The target was a bacterial DUF1883 domain-containing protein. The site centred on its loop from Asn44 to Gly49, which presented a positive charge at Lys46 and an aromatic ring at Tyr47. Nearby lay Arg13, Pro62 and Tyr63 on other loops, and Leu60 and Trp67 on strands.

Target sequence: MKFTHYDLNMCERGQKIEVTLKDNTANVLLLDDDNFQKYKKRRNYKYNGGHMTDTVSVLLIPYSGHWHVVVDRGGYAGTVQSSVRVIAD

The binder was a nanobody, numbered here sequentially along its chain.

Starting sequence: QVQLVESGGGLVQAGGSLTLSCVASGYTSGVLAMGWFRQAPGKEREFVAAIRLGSGSTNYADSVKGRFTISRDDAKNTVYLQMNSLKPEETAVYYCAAEYLLTNSFSAEEYDYWGQGTQVTVSS

Modelled complex:
């Protein structure tokens, strides 16, 4: 399955990830490193996020570690543009 | 980390009803899923019901569909399990579970945070 990948590197608990979608909807998945490896291997994984229809969504980093954002279309045709920003308060 | 405390267990006659409560405390703002599992003596913990706190979507084990309802009160950080038409085979310790990430698997190993359990005994 095609997907866009953002490597966020090390994040801290409580940080928020702003994801912006343009031109289409998509699945947006916030994954720690272990779950990102499972996602790539098509195994069961845990995530924050899901199918997003809003232009902007905000996802919480629930615990410190190495995190990733994945944007995919679930195998459907078409494209989506995305951007990702770590919100530092 | 989140801490969970169940209540509402007890003895009930077959066909009767109970409401279980699970109060979450500590680090609750990141919790995305909560659920109920049960364990009868000599058996593994089995899934009963789950709720996703963001969307409110629910899932139930086939054995309890139509009789059990999971719900939440966000203001009280509490999740409930309404159990109706109880059967003797539903005698078990009921556990509340929570997770900071979502999953489509409803097996117990996908939940990292657990309460101490509350005993439900259904007499025939």
């Amino acid at each position: 399955m095609k997907f866009t990948h953002y490597d966020l590197n090390m994040c801290e608990r409580g940080q928020k990830i702003e994801v912006t979608l343009k031109d289409n909807t998509a699945n947006v998945l916030l994954l720690d490193d272990d779950n990102f490896q499972k996602y790539k291997k098509r195994r069961n994984y845990k995530y924050n996020g899901g199918h997003m229809t809003d232009t902007v969504s905000v996802l919480l980093i629930p615990y410190s570690g190495h995190w990733h954002v994945v944007v995919d279309r679930g195998g459907y045709a078409g494209t989506v543009q995305s951007s990702v920003r770590v919100i530092a308060d | 980390q989140v801490q969970l405390v169940e209540s509402g267990g007890g003895l009930v006659q077959a066909g009767g009803s109970l409401t279980l409560s699970c109060v979450a405390s500590g680090y609750t703002s990141g919790v995305l899923a909560m659920g109920w599992f049960r364990q009868a003596p000599g058996k593994e913990r089995e899934f009963v019901a789950a709720i996703r706190l963001g969307s409110g979507s629910t899932n139930y084990a086939d054995s309890v569909k139509g009789r059990f309802t999971i719900s939440r009160d966000d203001a009280k950080n509490t999740v409930y399990l309404q159990m109706n038409s109880l059967k003797p085979e539903e005698t078990a310790v009921y556990y509340c579970a929570a997770e900071y990430l979502l999953t489509n698997s409803f097996s117990a190993e996908e939940y990292d945070y657990w309460g101490q359990g509350t005993q439900v005994t259904v007499s025939s």

All structures and effects on binding were computed, with outcomes judged by an interface score rather than by experiment. Each variant was built on, and compared with, the best design so far, called the template. The starting nanobody met the site mainly through CDR3 (including positions 99 to 112), helped by Tyr27 and Leu32 in CDR1 and Arg52 in CDR2.

The first variant changed tyrosine 27 to methionine, glutamate 110 to threonine and aspartate 112 to serine. The tyrosine had contacted target Arg13 and Pro62, while both acidic residues engaged target Lys46. Predicted affinity was much lower. The nanobody shifted, with Met27 against target Ala88 and neither Thr110 nor Ser112 holding a steady contact. Removing two negative charges near the lysine may have loosened the original pose.

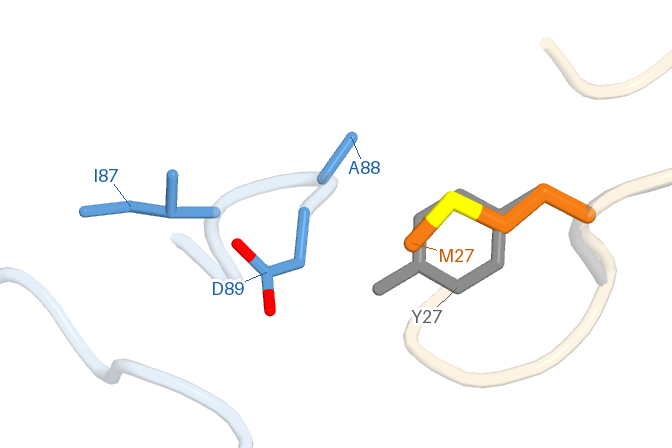
Tyrosine 27 to methionine near target Ile87, Ala88 and Asp89, with the old binder laid onto the new pose (old side chain gray, new orange, target blue). Only one of the repeated predictions is pictured each time, with dashes for its possible hydrogen bonds; the description keeps to bonds found in a majority of the models.

Next came tyrosine 27 to valine, arginine 52 to valine and tyrosine 100 to leucine. Both tyrosines had rested on target Pro62, and the arginine had hydrogen-bonded to target Tyr47. The combination was predicted to impair binding severely. No reliable pose emerged, perhaps because aliphatic side chains could replace neither the rings nor the hydrogen bond.

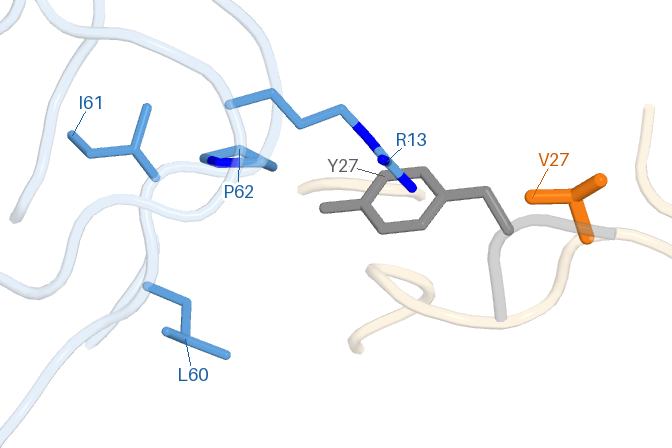
Tyrosine 27 to valine, with target Arg13, Leu60, Ile61 and Pro62.

Arginine 52 to tryptophan, tyrosine 100 to valine and leucine 102 to threonine altered both partners of target Tyr47 and one of Pro62. This variant was far inferior by the score and could not be placed with confidence. Short, beta-branched residues may have covered those target rings poorly.

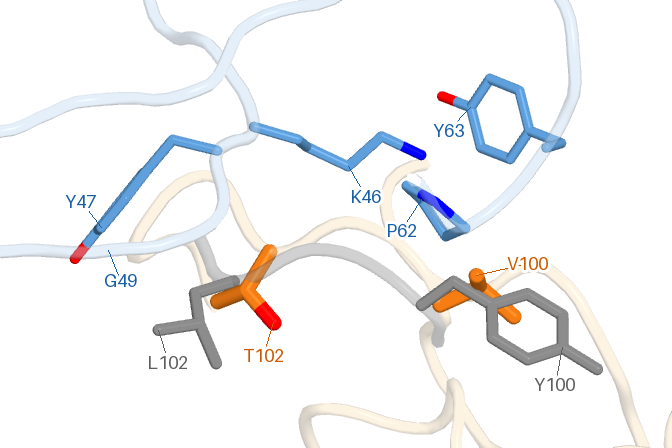
Leucine 102 to threonine and tyrosine 100 to valine, laid onto the template's pose near target Tyr47 and Pro62.

Another variant combined glutamate 99 to aspartate, leucine 101 to asparagine and leucine 102 to tryptophan. Glu99 had formed a salt bridge with target Lys46, Leu102 had lain against target Tyr47, and Leu101 had nestled among target Lys46, Tyr47, Asn48, Tyr63 and Trp67. It underperformed badly in silico, leaving the pose uncertain. A polar amide plausibly suited that partly aromatic niche less well than leucine.

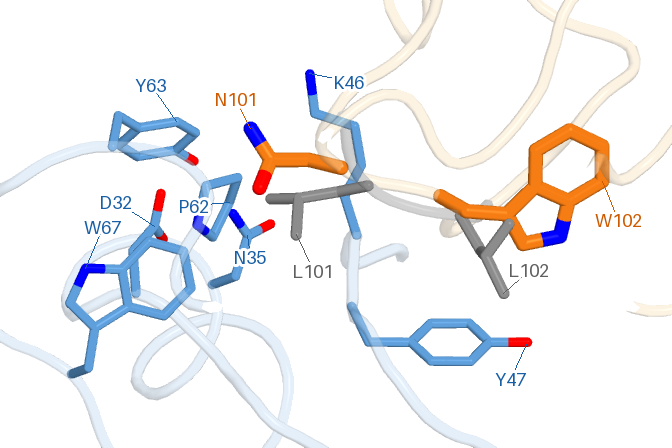
Leucine 101 to asparagine and leucine 102 to tryptophan, laid onto the template's pose near target Tyr47, Tyr63 and Trp67.

Glutamate 99 to aspartate was then paired with tyrosine 27 to arginine and threonine 103 to serine. The glutamate had bridged to target Lys46, the tyrosine had met Arg13 and Pro62, and the threonine had only grazed the central loop. Binding was predicted to improve, and this became the template. Asp99 kept the salt bridge, and Arg27 kept the hydrogen bond to the target's Pro62 backbone despite the like charge of Arg13. Binder Asn104 gained backbone hydrogen bonds with target Tyr45 and Leu101 reached Pro62, though Glu110 lost its hydrogen bond to Lys46. The shorter CDR3 side chains may have let the two loops fit more closely.

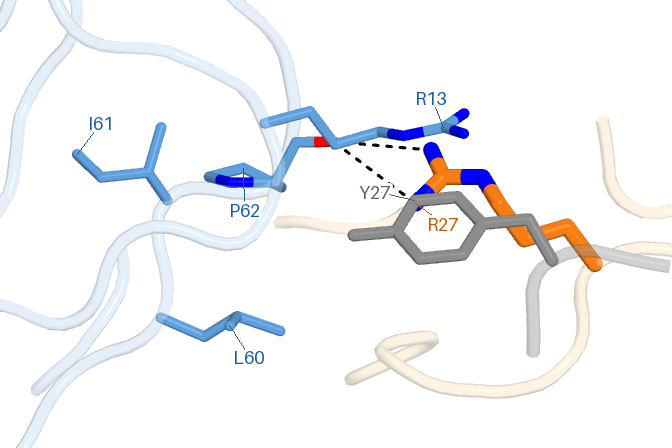
Tyrosine 27 to arginine, with target Arg13, Leu60, Ile61 and Pro62.

On this template, arginine 27 to tyrosine accompanied leucine 101 to isoleucine and serine 103 to aspartate. The arginine had adjoined target Arg13, the leucine had occupied its niche, and the serine had made little contact. The result was predicted to bind much worse. In a different pose, Tyr27, Ile101 and Asp103 met target Gln15, Arg85 and Ser83, respectively. Since Tyr27 had been compatible with the original pose, the CDR3 substitutions were the likelier cause.

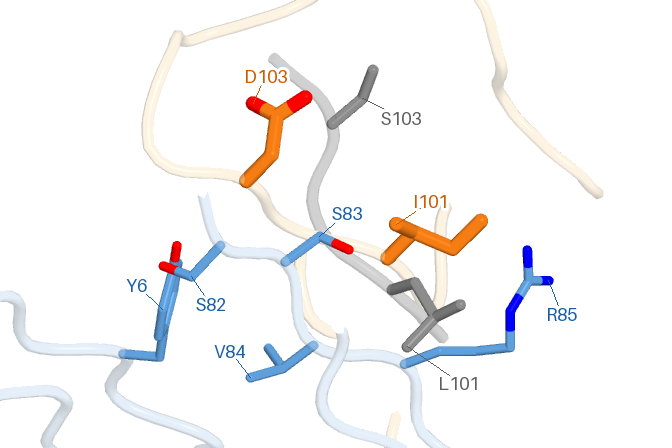
Leucine 101 to isoleucine and serine 103 to aspartate near target Ser83 and Arg85, with the old binder laid onto the new pose.

Glycine 30 to asparagine changed a residue that brushed target Leu60, while aspartate 99 to arginine and glutamate 110 to phenylalanine replaced two partners of target Lys46. Predicted affinity fell sharply, and no dependable pose was found. Turning a salt bridge into a meeting of positive charges was a likely contributor.

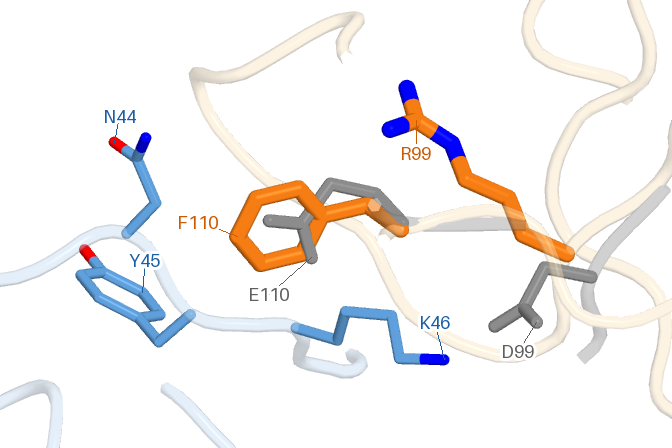
Glutamate 110 to phenylalanine and aspartate 99 to arginine, laid onto the template's pose near target Asn44, Tyr45 and Lys46.

The next substitutions were leucine 32 to lysine, serine 103 to threonine and serine 105 to aspartate. Leu32 had leaned on target Asn48 and Ser105 on target Asn44, with Ser103 at the margin. This variant was inferior by the score. Thr103 stayed marginal and Asp105 kept its contact, but Lys32 scarcely reached Asn48. That lost packing may have outweighed binder Glu110's new salt bridge to target Lys38 and restored hydrogen bond to Lys46.

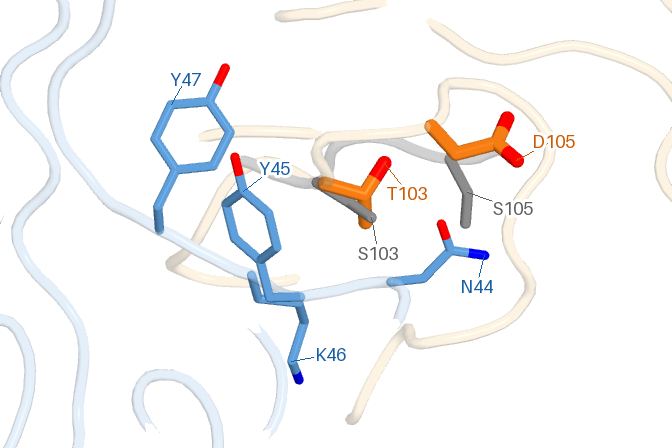
Serine 103 to threonine and serine 105 to aspartate, with target Asn44 through Tyr47.

Tyrosine 100 to asparagine, asparagine 104 to aspartate and aspartate 112 to threonine followed. The old residues had, respectively, skimmed target Pro62, hydrogen-bonded to the Tyr45 backbone and paired with Lys46. A large impairment of binding was predicted. The nanobody moved, with Asn100 and Asp104 making backbone hydrogen bonds to target Val86 and Ser82, and Thr112 finding no steady partner. Weaker polar anchoring to the central loop could explain the move.

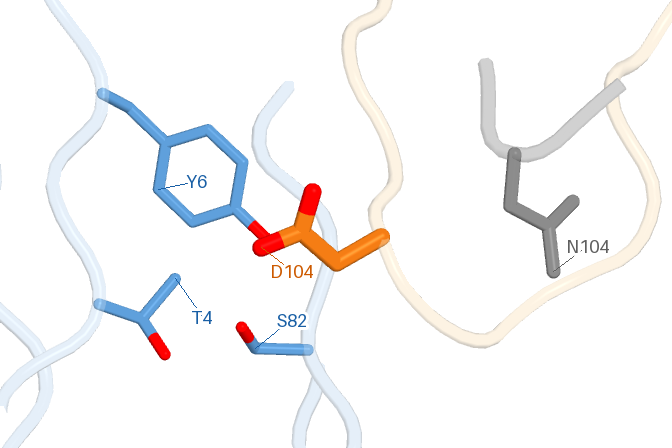
Asparagine 104 to aspartate near target Thr4, Tyr6 and Ser82, with the old binder laid onto the new pose.

Leucine 32 to serine, tyrosine 100 to serine and asparagine 104 to tyrosine altered residues facing target Asn48, Pro62 and Tyr45, respectively. In silico, the variant greatly underperformed the template and lacked a convincing pose. The serines offered little packing surface, and tyrosine may have been awkward where the backbones met.

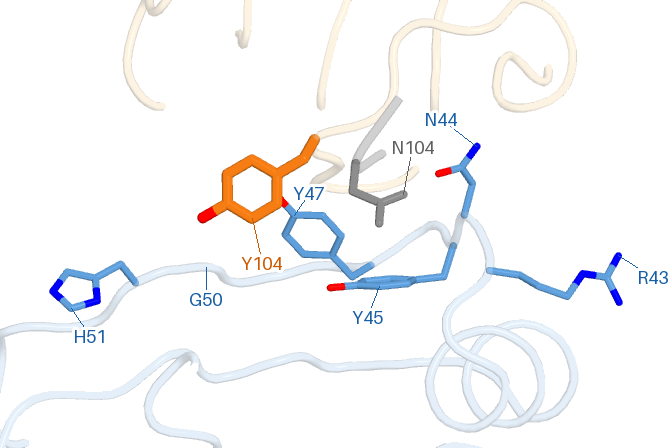
Asparagine 104 to tyrosine, laid onto the template's pose near target Asn44, Tyr45 and Tyr47.

Serine 105 to glutamine, glutamate 110 to lysine and aspartate 112 to tyrosine replaced one contact with target Asn44 and two with Lys46. Predicted affinity was far lower, and the placement was unresolved. Exchanging two acids for a base and a ring probably made the binder less welcoming to the target lysine.

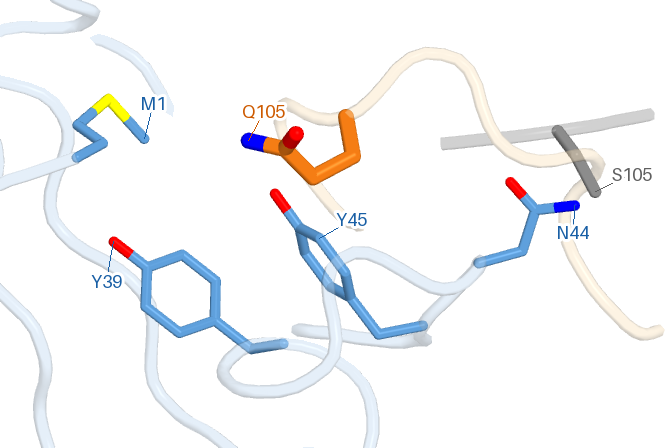
Serine 105 to glutamine, laid onto the template's pose near target Tyr39, Asn44 and Tyr45.

Leucine 101 to isoleucine returned alongside serine 105 to glutamate and aspartate 112 to proline, affecting contacts with the target's niche, Asn44 and Lys46. Binding was predicted to be much worse, with no trustworthy pose. Proline removed a salt bridge and restricted the backbone, while isoleucine's different branching may have fitted poorly.

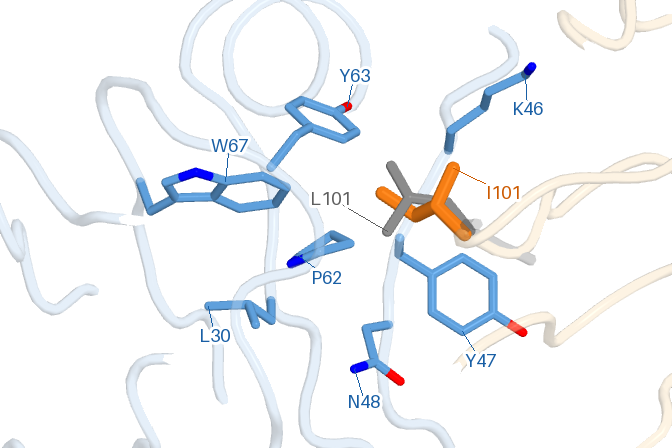
Leucine 101 to isoleucine, with target Lys46, Tyr47, Asn48, Tyr63 and Trp67.

Leucine 32 to aspartate, leucine 101 to asparagine and glutamate 110 to lysine changed residues packed against target Asn48 or Lys46. By the score, this was greatly inferior, and its pose remained undefined. Losing two hydrophobic side chains while adding positive charge near Lys46 offered a plausible explanation.

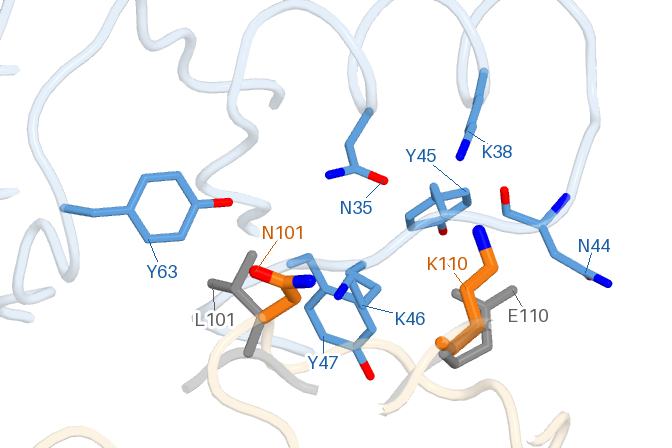
Leucine 101 to asparagine and glutamate 110 to lysine, laid onto the template's pose near target Lys38, Lys46 and Tyr47.

The same positions, with the same target contacts, then received leucine 32 to phenylalanine, leucine 101 to phenylalanine and glutamate 110 to arginine. These too were predicted to impair binding heavily, and no pose was secure. The rings preserved hydrophobicity but may have been too bulky, and the charge reversal could also have been responsible.

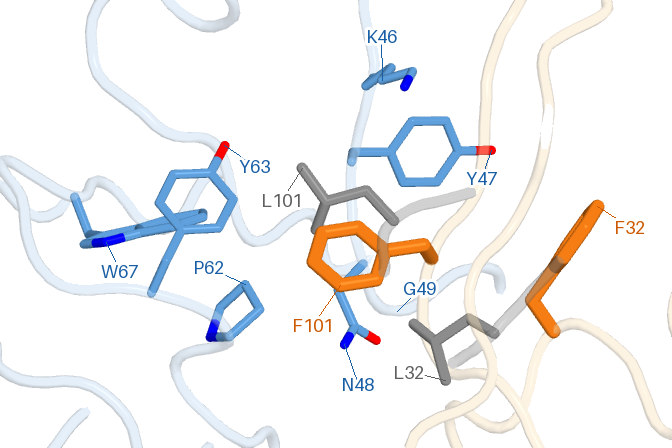
Leucine 101 to phenylalanine and leucine 32 to phenylalanine, with target Tyr47, Asn48, Tyr63 and Trp67.

Leucine 32 to tyrosine, asparagine 104 to aspartate and aspartate 112 to histidine replaced partners of target Asn48, Tyr45 and Lys46, respectively. Predicted affinity dropped steeply, without a credible pose. The loss of Asp112's negative charge and of Asn104's side-chain hydrogen-bond donor may both have mattered.

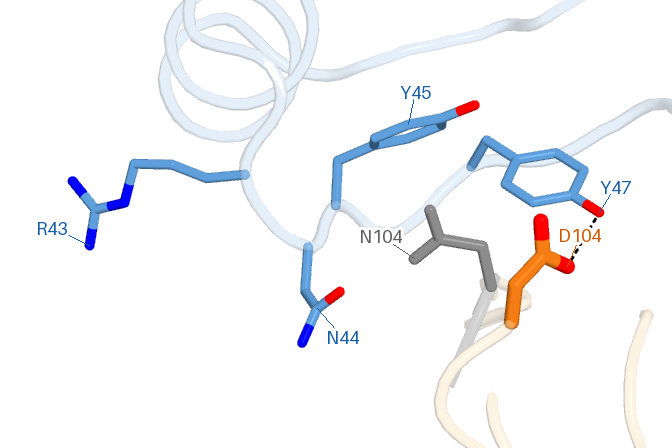
Asparagine 104 to aspartate, with target Arg43, Asn44, Tyr45 and Tyr47.

Arginine 27 to glutamine came with leucine 102 to phenylalanine and serine 105 to threonine. The arginine had contacted target Arg13 and Pro62, the leucine Tyr47 and the serine Asn44. This variant was predicted to bind better and became the template. Phe102 kept the packing and backbone hydrogen bond with target Tyr47, Thr105 stayed against Asn44, and Gln27 only brushed Arg13. Binder Ser29 gained a backbone hydrogen bond to Arg13, and Tyr100 packed against target Tyr63. Binder Asn104 traded its backbone pairing with Tyr45 for a hydrogen bond to Tyr47, while Leu101 lost touch with Pro62 and Tyr63. Relief of charge repulsion and aromatic packing on Tyr47 were plausible benefits, though neither was isolated.

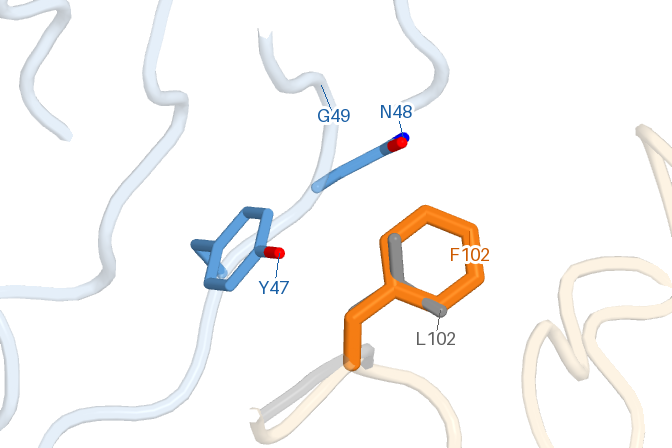
Leucine 102 to phenylalanine, with target Tyr47, Asn48 and Gly49.

Leucine 32 to methionine, tyrosine 100 to isoleucine and asparagine 104 to isoleucine were then introduced. Leu32 had contacted target Asn48, Tyr100 had rested on Pro62 and Tyr63, and Asn104 had hydrogen-bonded to Tyr47. The variant underperformed in silico by a wide margin and yielded no reliable pose. The isoleucines presumably could not stand in for an aromatic face and a polar amide.

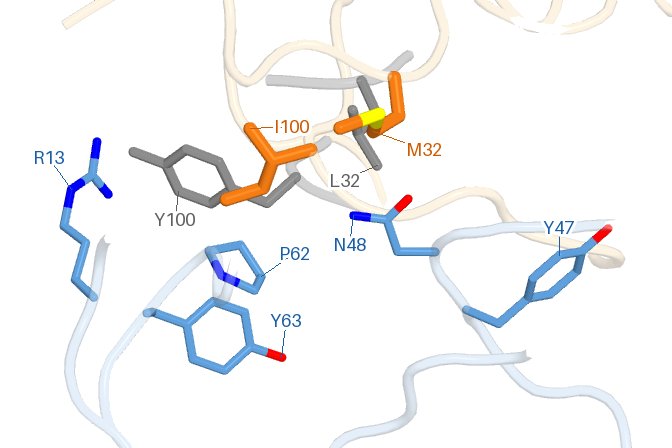
Tyrosine 100 to isoleucine and leucine 32 to methionine, with target Asn48, Pro62 and Tyr63.

The best design overall therefore differed from the start by Gln27, Asp99, Phe102, Ser103 and Thr105. It had higher predicted affinity and a confidently modelled interface.

Final sequence: QVQLVESGGGLVQAGGSLTLSCVASGQTSGVLAMGWFRQAPGKEREFVAAIRLGSGSTNYADSVKGRFTISRDDAKNTVYLQMNSLKPEETAVYYCAADYLFSNTFSAEEYDYWGQGTQVTVSS

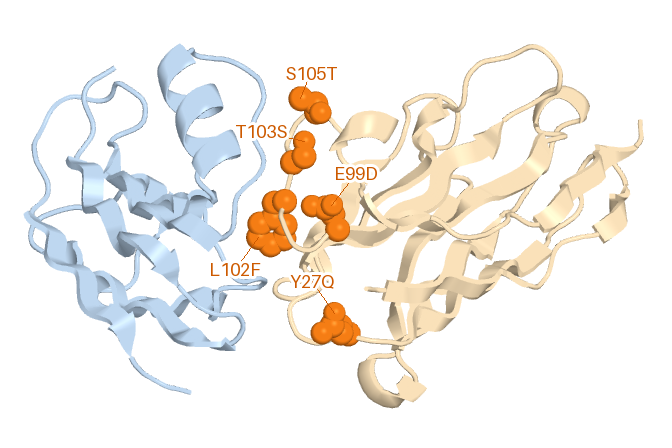
The final complex, with the target pale blue, the binder pale orange and side chains differing from the start as orange spheres.

Because substitutions always came in threes, preferences at single positions remained inferences. The predictions favored a CDR3 that surrounded target Lys46 with acidic residues at 99, 110 and 112 and placed Leu101 among target Lys46, Tyr47, Asn48 and Trp67. Target Tyr47 was best served by a hydrophobic residue at 102, phenylalanine in the best design, with hydrogen bonds from that backbone and from binder Arg52 and Asn104. Around this core, the models favored Tyr100 on target Pro62 and Tyr63, Leu32 on target Asn48, small hydroxyl-bearing residues at 103 and 105, and neutral, polar Gln27 near target Arg13. They argued against removing or reversing the negative charges around Lys46, giving up the ring at 100, or replacing Leu32, Arg52, Leu101 or Asn104, since every variant that did so was predicted to bind worse.